# Mutating a minibinder against a phycobilisome linker domain

The surface this binder covers is largely helical, with exposed aromatic and aliphatic side chains set among charged ones. It belongs to the PBS-linker domain of the phycoerythrocyanin-associated 34.5 kDa phycobilisome rod linker polypeptide from Mastigocladus laminosus. The 63-residue binder meets it mainly through two helices.

Target sequence: STSVAERLAIKDEVDKKIELRPNWSEDELQIVFKTAYEQVFGRQGLYASQRFATAEALLRNGKISVKQFIELLAKSEFYKECFFYNNSQVRFIELNYKHLLGRAPYDQSEIAFHVDLYAAAGYDAEIESYIYSPEYDNAFGNFVVPYYRGFQSIPGMKTVGFNRIFELYRGRANSDN

Starting binder: MEVSPESKAKQRKLAKAGIKLYIGYYGSDEETLEKIARFILRFYPNFSEEEIREMIREVLAEQ

In silico complex, binder last:
């Protein structure tokens, strides 16, 4: 059976969006922190003993947005320790999609794009490519904490671009200088 | 679709980095530039084709 407290918790999850609104209460801010940590680092409880005190203060004082708070978490050494140093590049990209866009990559072209971007511009650019993407802005804007979106209805999405880039790599990879 | 000025500036920087990489890999003949443009537009659909072409021209001018 469902208690009132359990129904409220279920309702919060079903109502889905955790947003830092103007004139937020302290309870609302704490929920933003908790939800962001759970989304970016997972529910393993390890971050429960760790806080990003400086980033929290910046958000509390209106110096950064929730988007920028997420950016600081994903650019942190702790995030690298959790997900970057101990994983293949492809797995890291999959985790970044999960953590920062709330979904798995749809196809190989997304993975290839992020592999190439990392090669071109490094770790920070790789993280920025999710957070400053048009998809991120459309789904979360500046003040919604990222959340699981796995059943996103994007009708007819195809990998035409991937196939063309894949052919560029295979058919025209004469640029190995 | 509304994108903040900060996000659009970052997107442009990242798109140009990708364009530069792909031109370096595959060259800059017209067919290749069209393929690069279409691929970049997939990831940055808020830009017009002309905006992507301007980014390509900027990358070429910087070389």
């Amino acid at each position: 059976s469902t208690s009132v407290a359990e129904r409220l918790a279920i309702k919060d999850e079903v109502d889905k969006k955790i947003e830092l609104r103007p004139n937020w209460s302290e309870d609302e801010l704490q929920i933003v922190f908790k939800t962001a940590y759970e989304q970016v680092f997972g529910r393993q409880g390890l971050y429960a003993s760790q806080r990003f005190a400086t980033a929290e203060a910046l958000l509390r004082n209106g110096k950064i947005s929730v988007k920028q708070f997420i950016e600081l978490l994903a650019k942190s050494e702790f995030y690298k320790e959790c997900f970057f140093y101990n994983n293949s590049q492809v797995r890291f990209i999959e985790l970044n999609y999960k953590h920062l866009l709330g979904r798995a990559p749809y196809d190989q072209s997304e993975i290839a794009f992020h592999v190439d971007l990392y090669a071109a511009a490094g770790y920070d650019a790789e993280i920025e490519s999710y957070i400053y993407s048009p998809e991120y802005d459309n789904a979360f804007g500046n003040f919604v904490v990222p959340y699981y979106r796995g059943f996103q209805s994007i009708p007819g999405m195809k990998t035409v671009g991937f196939n063309r880039i894949f052919e560029l790599y295979r058919g025209r990879a004469n640029s190995d200088n | 679709m509304e994108v903040s000025p900060e996000s659009k500036a970052k997107q442009r920087k990242l798109a140009k980095a990708g364009i530069k990489l792909y031109i370096g890999y595959y060259g800059s003949d017209e067919e290749t530039l069209e393929k690069i443009a279409r691929f970049i537009l997939r990831f940055y659909p808020n830009f017009s084709e002309e905006e992507i072409r301007e980014m390509i021209r900027e990358v070429l001018a910087e070389q």

Every complex described here is a computed model, and every binding outcome is a prediction rather than a measurement. Each mutant is made from and compared with the reference, the best design so far, which is initially the starting binder.

## Phe39Val

Phe39, on binder helix 2, rests against target Phe113, Gly161, Phe162 and Ile165. What does Phe39Val do to affinity?

Result: It lowers predicted affinity, so Phe39 stays. Valine keeps target Phe113 and Ile165 but loses the others, and the binder shifts. It is probably too short to fill the space the ring occupies.

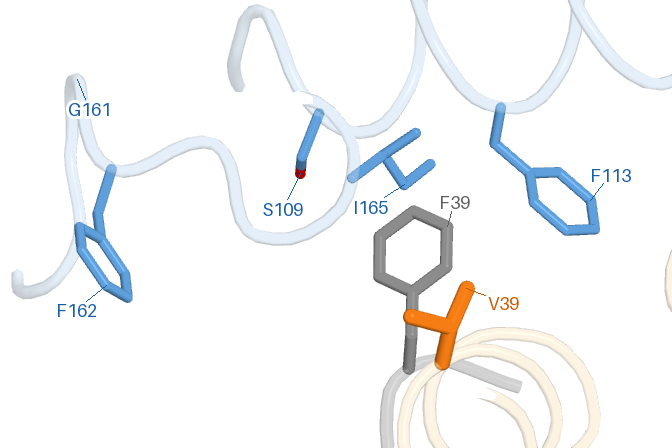
Phe39Val, with the old side chain gray, the new one orange, and target Ser109, Phe113, Gly161, Phe162 and Ile165 blue. These views use one predicted model apiece and draw its polar contacts as dashes; some don't hold up in repeat predictions, and the text doesn't count them.

## Phe43Trp

Phe43, on binder helix 2, lies against target Glu110 and Phe113. Does Phe43Trp improve binding?

Result: No, predicted binding worsens, and the reference stands. Tryptophan additionally touches target Met157 and hydrogen-bonds to the Val160 backbone, but binder Arg42 loses target Asp107 and Ser109, and binder Tyr44 loses target Pro134. In this setting, disturbing the neighbors may cost more than the larger ring gains.

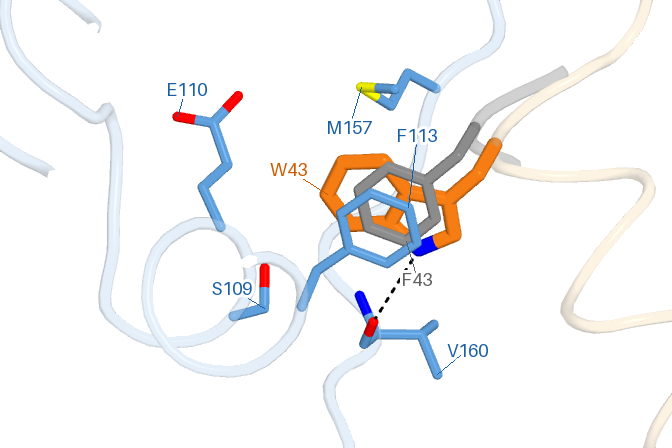
Phe43Trp beside target Glu110, Phe113, Met157 and Val160.

## Tyr26Phe

Tyr26, on binder helix 1, touches target Tyr169. Is Tyr26Phe worth making?

Result: Not for binding; no change is expected, and Tyr26 stays. Phenylalanine keeps target Tyr169 and adds Leu168, suggesting that the hydroxyl is dispensable.

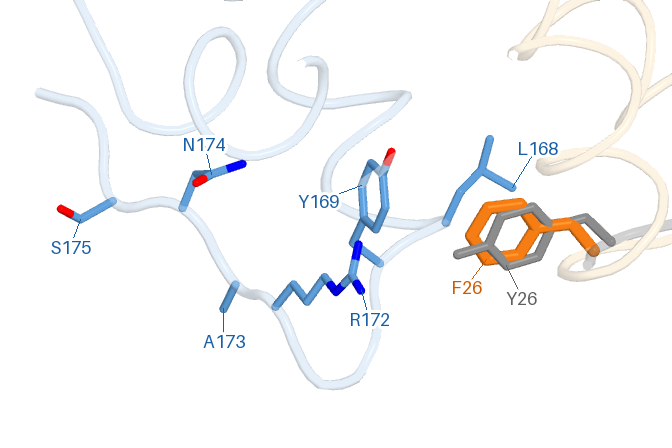
Tyr26Phe near target Leu168, Tyr169 and Arg172.

## Arg38Leu

Arg38, on binder helix 2, has no lasting contact with the target. Is Arg38Leu neutral for binding?

Result: Yes, it is predicted to be neutral, and it is not kept. Leucine finds no stable partner either, which probably explains why it matters so little.

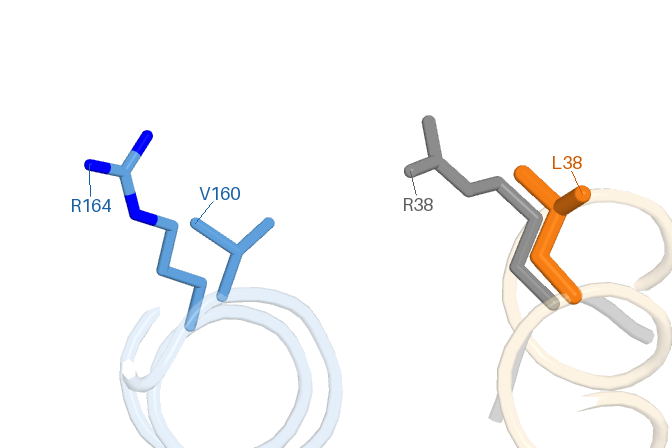
Arg38Leu with target Val160 and Arg164.

## Arg38Asp

Aspartate reverses the charge of the same unengaged binder arginine. What does Arg38Asp do to affinity?

Result: Nothing meaningful; predicted affinity holds steady, and Arg38 stays. Aspartate also makes no persistent contact, so this position seems to lie outside the working interface.

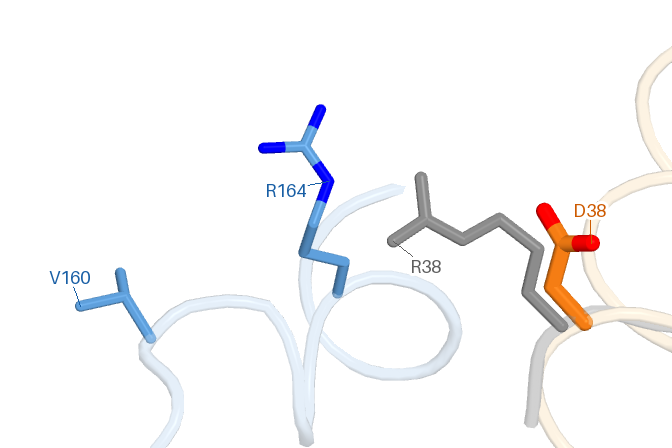
Arg38Asp with target Val160 and Arg164.

## Ser7Glu

Ser7, on binder helix 1, hydrogen-bonds to target Lys67 and Asp137 and sits against Tyr132. Does Ser7Glu improve binding?

Result: No, predicted binding becomes far worse, and the mutant is dropped. Glutamate keeps target Tyr132 and forms a salt bridge with Lys67, but lies close to negative Asp137, and the binder moves. A small hydroxyl can serve both charged partners, whereas a carboxylate probably repels one.

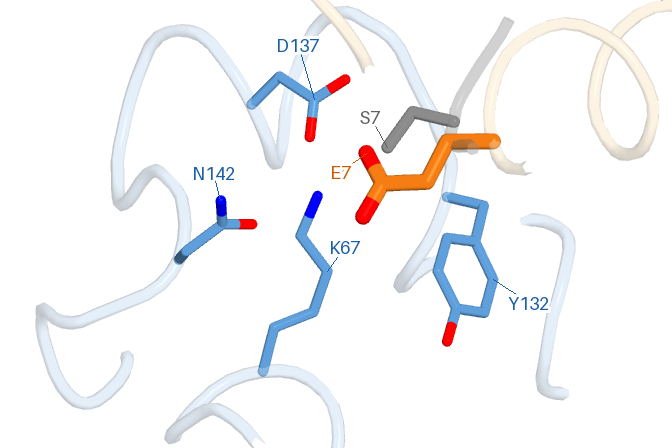
Ser7Glu among target Lys67, Tyr132 and Asp137.

## Ser7Thr + Leu14His + Phe43Trp

Binder Ser7 links target Lys67 and Asp137, while binder Phe43 touches target Glu110 and Phe113. Leu14, on binder helix 1, covers target Leu117, Ala125, Glu128 and Ser129. Is changing all three worthwhile?

Result: Probably, yes. A slight gain in binding is predicted, and this mutant becomes the reference. Thr7 preserves serine's hydrogen bonds and adds target Ser133. His14 loses target Ser129 but hydrogen-bonds to Glu128, and Trp43 adds target Ser109. No single mutation can take the credit, although tryptophan's earlier showing alone suggests that its companions help.

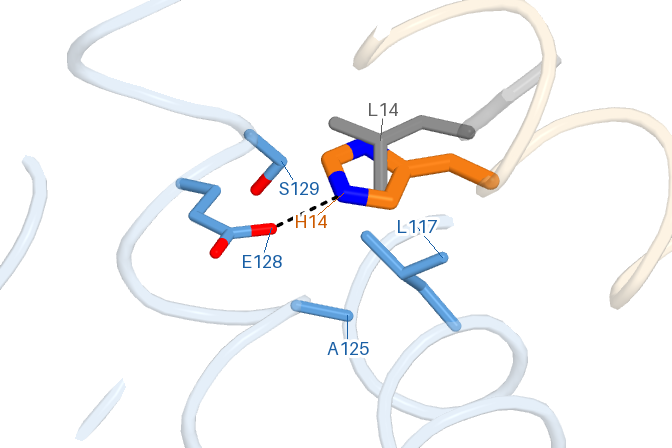
Leu14His with target Leu117, Ala125, Glu128 and Ser129.

## Phe39Tyr

In the new reference, binder Phe39 touches only target Phe113. Is Phe39Tyr neutral for binding?

Result: No, it is predicted to be beneficial, and it joins the reference. Tyrosine lies against target Ile165 instead. Together with the valine mutant, this suggests a preference for a large ring, but the hydroxyl shows no hydrogen bond to the target and the contacts do not explain the gain.

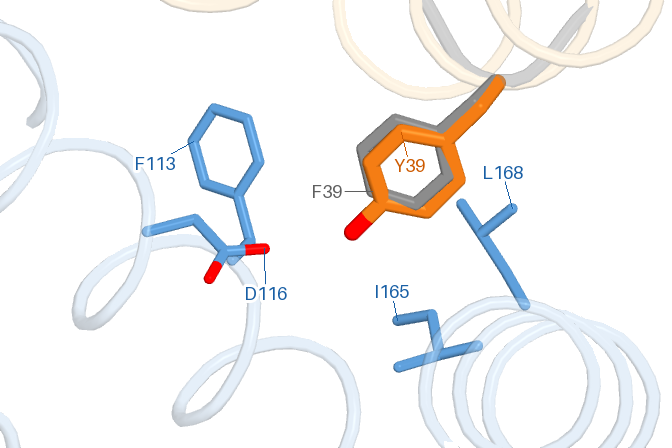
Phe39Tyr, with the old binder laid onto the new pose, near target Phe113, Asp116, Ile165 and Leu168.

## Tyr26Val

Binder Tyr26 now leans on target Arg172. What does Tyr26Val do to affinity?

Result: Predicted affinity holds steady, and Tyr26 stays. Valine touches target Leu168 and Tyr169, and its backbone hydrogen-bonds to Arg172. This end of helix 1 appears able to rearrange around different side chains.

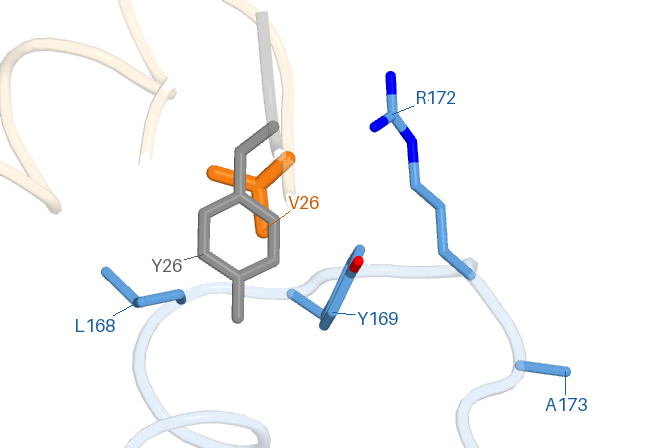
Tyr26Val beside target Leu168, Tyr169 and Arg172.

## His14Leu + Gly18Ile + Gly24Lys

Along binder helix 1, His14 hydrogen-bonds to target Glu128 and touches Leu117 and Ala125. Binder Gly18 grazes target Ala120, while binder Gly24 has no regular partner. Do these mutations improve binding?

Result: No, modelled binding is worse, and none is kept. Leu14 trades the hydrogen bond for contact with target Ser129, Ile18 meets target Asp116 and Leu117, and Lys24 remains unengaged. The binder shifts, and its Thr7 loses the bond to target Asp137. That may contribute, but the responsible mutation is not isolated.

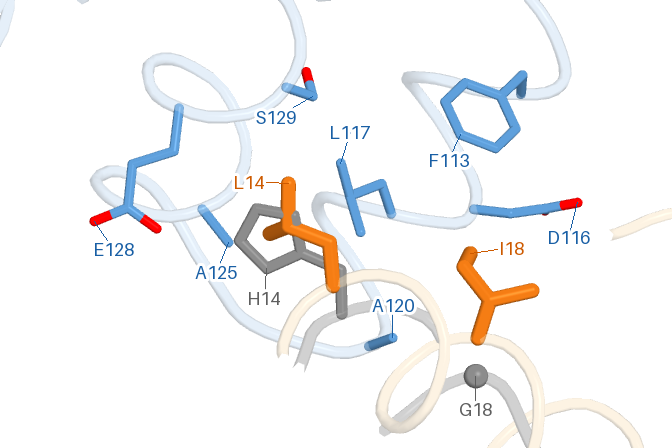
His14Leu and Gly18Ile with target Asp116, Leu117, Ala120, Glu128 and Ser129.

## Ser4Tyr + Thr7Ser + Arg42His

Ser4, in the binder's opening loop, hydrogen-bonds through its backbone to target Asp137, and binder Thr7 bonds to target Lys67 and Asp137. Arg42, on binder helix 2, bonds to the backbone of target Gly161. Is this combination worth making?

Result: Probably not; binding is predicted to fall sharply, and the reference stands. The mutant cannot be placed reliably on the target, so there are no trustworthy contacts to explain the loss.

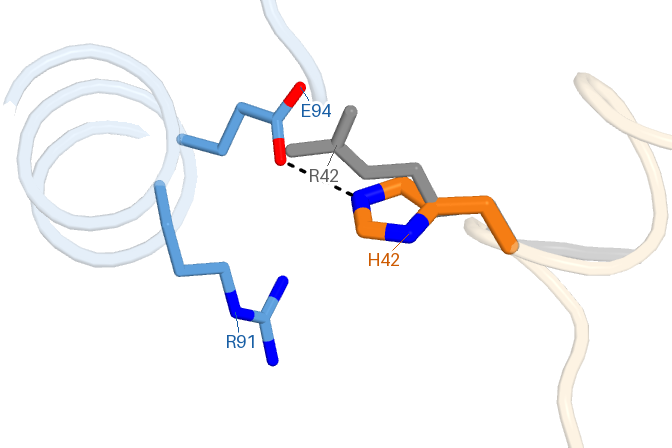
Arg42His, with the old binder laid onto the new pose, alongside target Arg91 and Glu94.

## Thr7Asp

Besides bonding to target Lys67 and Asp137, binder Thr7 nestles against target Tyr132 and Ser133. Is Thr7Asp neutral for binding?

Result: No, it is predicted to be slightly detrimental, so Thr7 stays. Aspartate forms a salt bridge with target Lys67 but approaches Asp137 and loses Ser133, and the binder moves. As with glutamate, repulsion between the acids probably offsets the attraction.

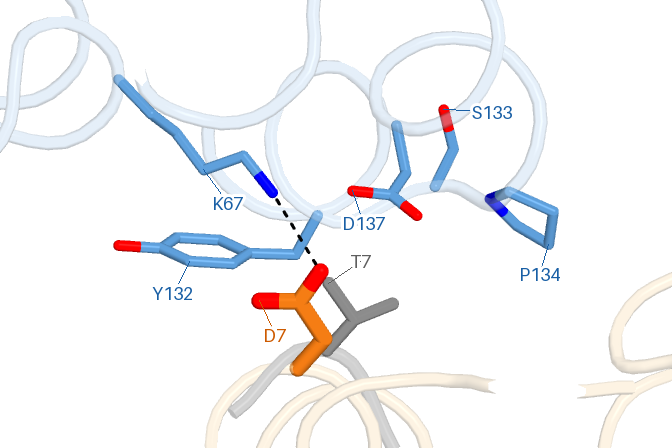
Thr7Asp among target Lys67, Tyr132, Ser133 and Asp137.

## Ser4Arg + Lys10Phe + Tyr44Val

The backbone of binder Ser4 bonds to target Asp137. Lys10, on binder helix 1, lies along target Tyr132 and forms a salt bridge with Glu128, though close to positive Lys75. Binder loop residue Tyr44 touches target Phe113. What do these mutations do to affinity?

Result: They lower predicted affinity and are dropped. Arg4 gains a salt bridge with target Asp137 but approaches positive Lys67. Binder Phe10 keeps the packing without the salt bridge, Val44 falls out of contact, and the binder shifts. Any of these changes could contribute.

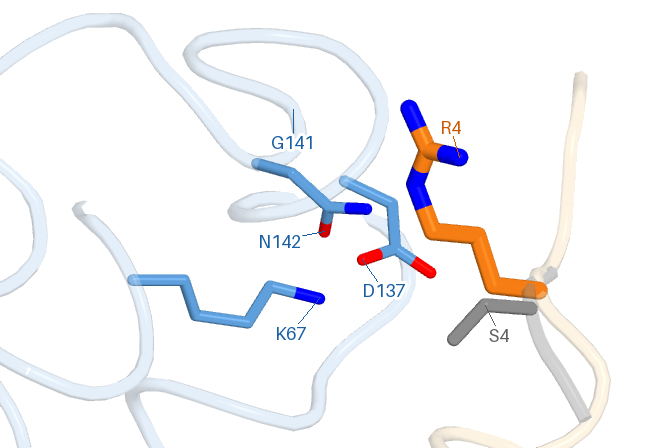
Ser4Arg near target Lys67, Asp137 and Asn142.

## Trp43Phe

Binder Trp43 covers target Ser109, Glu110 and Phe113. Does returning to phenylalanine improve binding?

Result: No, the prediction is roughly neutral, and Trp43 stays. Phenylalanine keeps target Ser109 and Phe113, and binder Arg42 gains a hydrogen bond to Ser109. Phenylalanine is preferred in the starting binder, so the choice of ring seems to depend on the surrounding sequence.

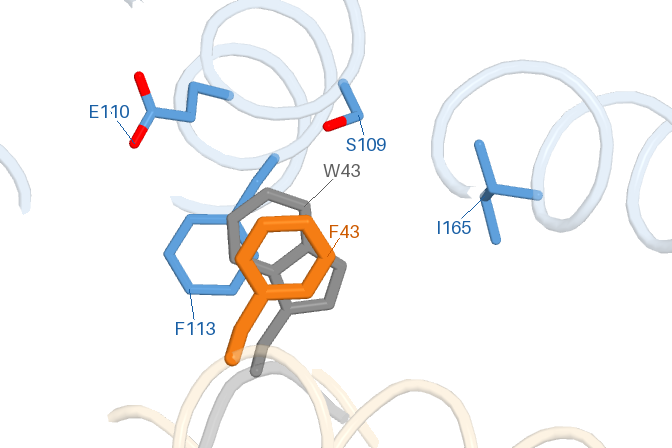
Trp43Phe beside target Ser109, Glu110 and Phe113.

## Thr7Ser + Gln11Met + Trp43Phe

Binder Thr7 bridges target Lys67 and Asp137, and binder Trp43 covers target Ser109, Glu110 and Phe113. Gln11, on binder helix 1, only brushes target Tyr132, Ser133 and Pro134. Is this set worth making?

Result: Probably not; a large fall in binding is predicted, and the reference stands. Ser7 loses target Lys67 and Ser133, Met11 settles against target Pro134, and Phe43 keeps tryptophan's partners as the binder shifts. Because Trp43Phe alone is about neutral, suspicion falls on the other mutations or on the combination.

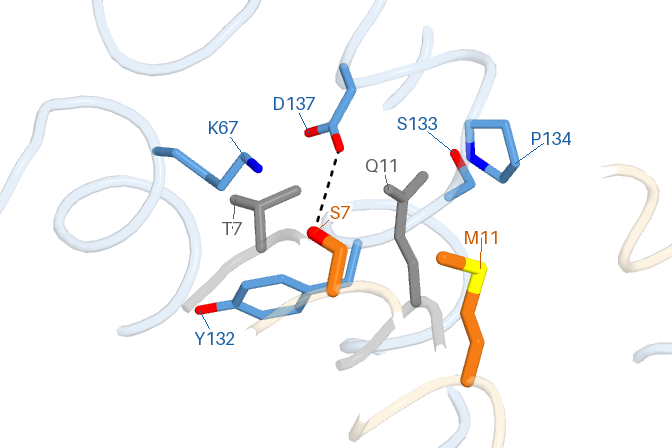
Thr7Ser and Gln11Met with target Lys67, Tyr132, Ser133, Pro134 and Asp137.

## Gly18Leu

Binder Gly18, within helix 1, makes only glancing contact with target Ala120. Is Gly18Leu neutral for binding?

Result: No, a slight benefit is predicted, and this mutant becomes the reference. Leucine reaches target Phe113, Asp116 and Leu117, probably filling space that glycine leaves empty. It also generally suits a helix better than glycine or the beta-branched isoleucine, although isoleucine is tested here only alongside other mutations.

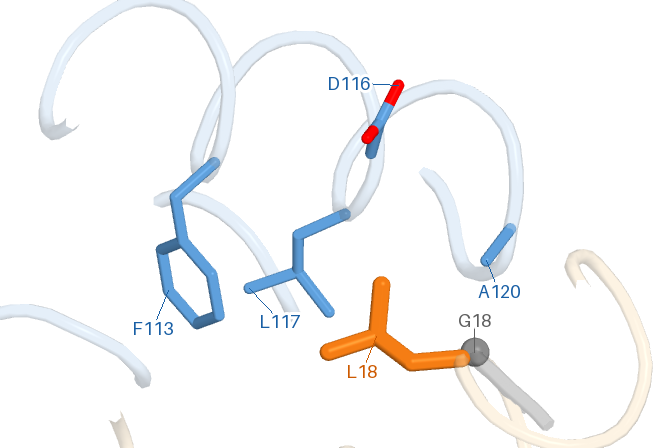
Gly18Leu with target Phe113, Asp116, Leu117 and Ala120.

## His14Leu

Binder His14 rests on target Leu117, Ala125 and Glu128, hydrogen-bonding to the last. What does His14Leu alone do to affinity?

Result: Nothing meaningful is predicted, and His14 stays. Leucine keeps the packing and adds target Ser129, so the hydrogen bond appears optional. This hints that the earlier triple containing His14Leu suffers from Gly18Ile, Gly24Lys or their interplay, though the backgrounds differ.

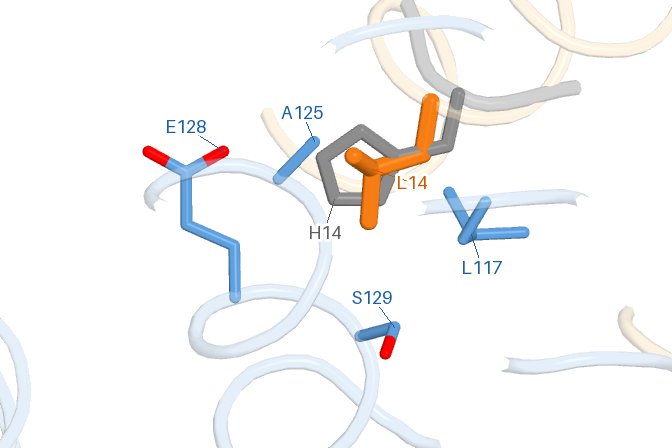
His14Leu beside target Leu117, Ala125, Glu128 and Ser129.

## The overall best design

The best design carries Ser7Thr + Leu14His + Gly18Leu + Phe39Tyr + Phe43Trp and is predicted to bind far better than the starting binder, with a confidently modelled interface.

Final binder: MEVSPETKAKQRKHAKALIKLYIGYYGSDEETLEKIARYILRWYPNFSEEEIREMIREVLAEQ

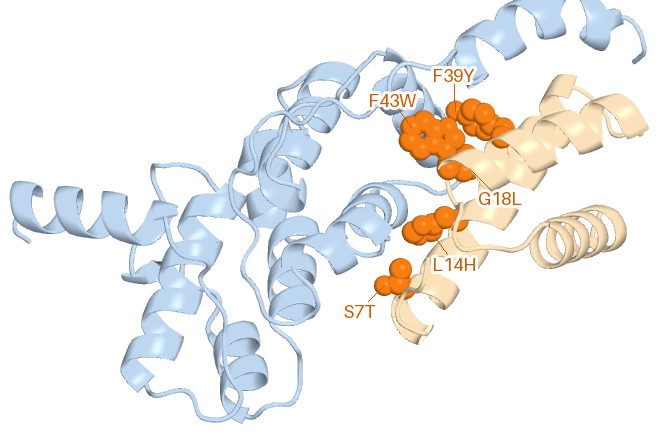
The whole final complex, with the target pale blue, the binder pale orange and the side chains that differ from the start as orange spheres.

## What this target wants from a binder

Binder helix 1 carries most of the modelled interface. At position 7, the predictions favor a small hydroxyl side chain that bridges target Lys67 and Asp137. Binder Glu6 and Lys10 lie against target Tyr132, with the lysine also pairing with target Glu128, though neither is tested alone. Position 14 accepts histidine or leucine, and leucine at 18 is slightly favored over glycine against target Phe113, Asp116 and Leu117. Binder Leu21 and Tyr22, never varied, also cover target Asp116.

On helix 2, the predictions favor a large aromatic residue at 39, with tyrosine the best tried, even though it keeps no steady target contact in the final model. Phenylalanine or tryptophan at 43, depending on context, joins binder Tyr44 around target Phe113. Binder positions 26 and 38 tolerate every replacement tried.

The predictions argue against an acid at 7 and valine at 39. They also counsel caution with combinations that displace the binder and break the hydrogen bonds from position 7, even when new contacts appear elsewhere.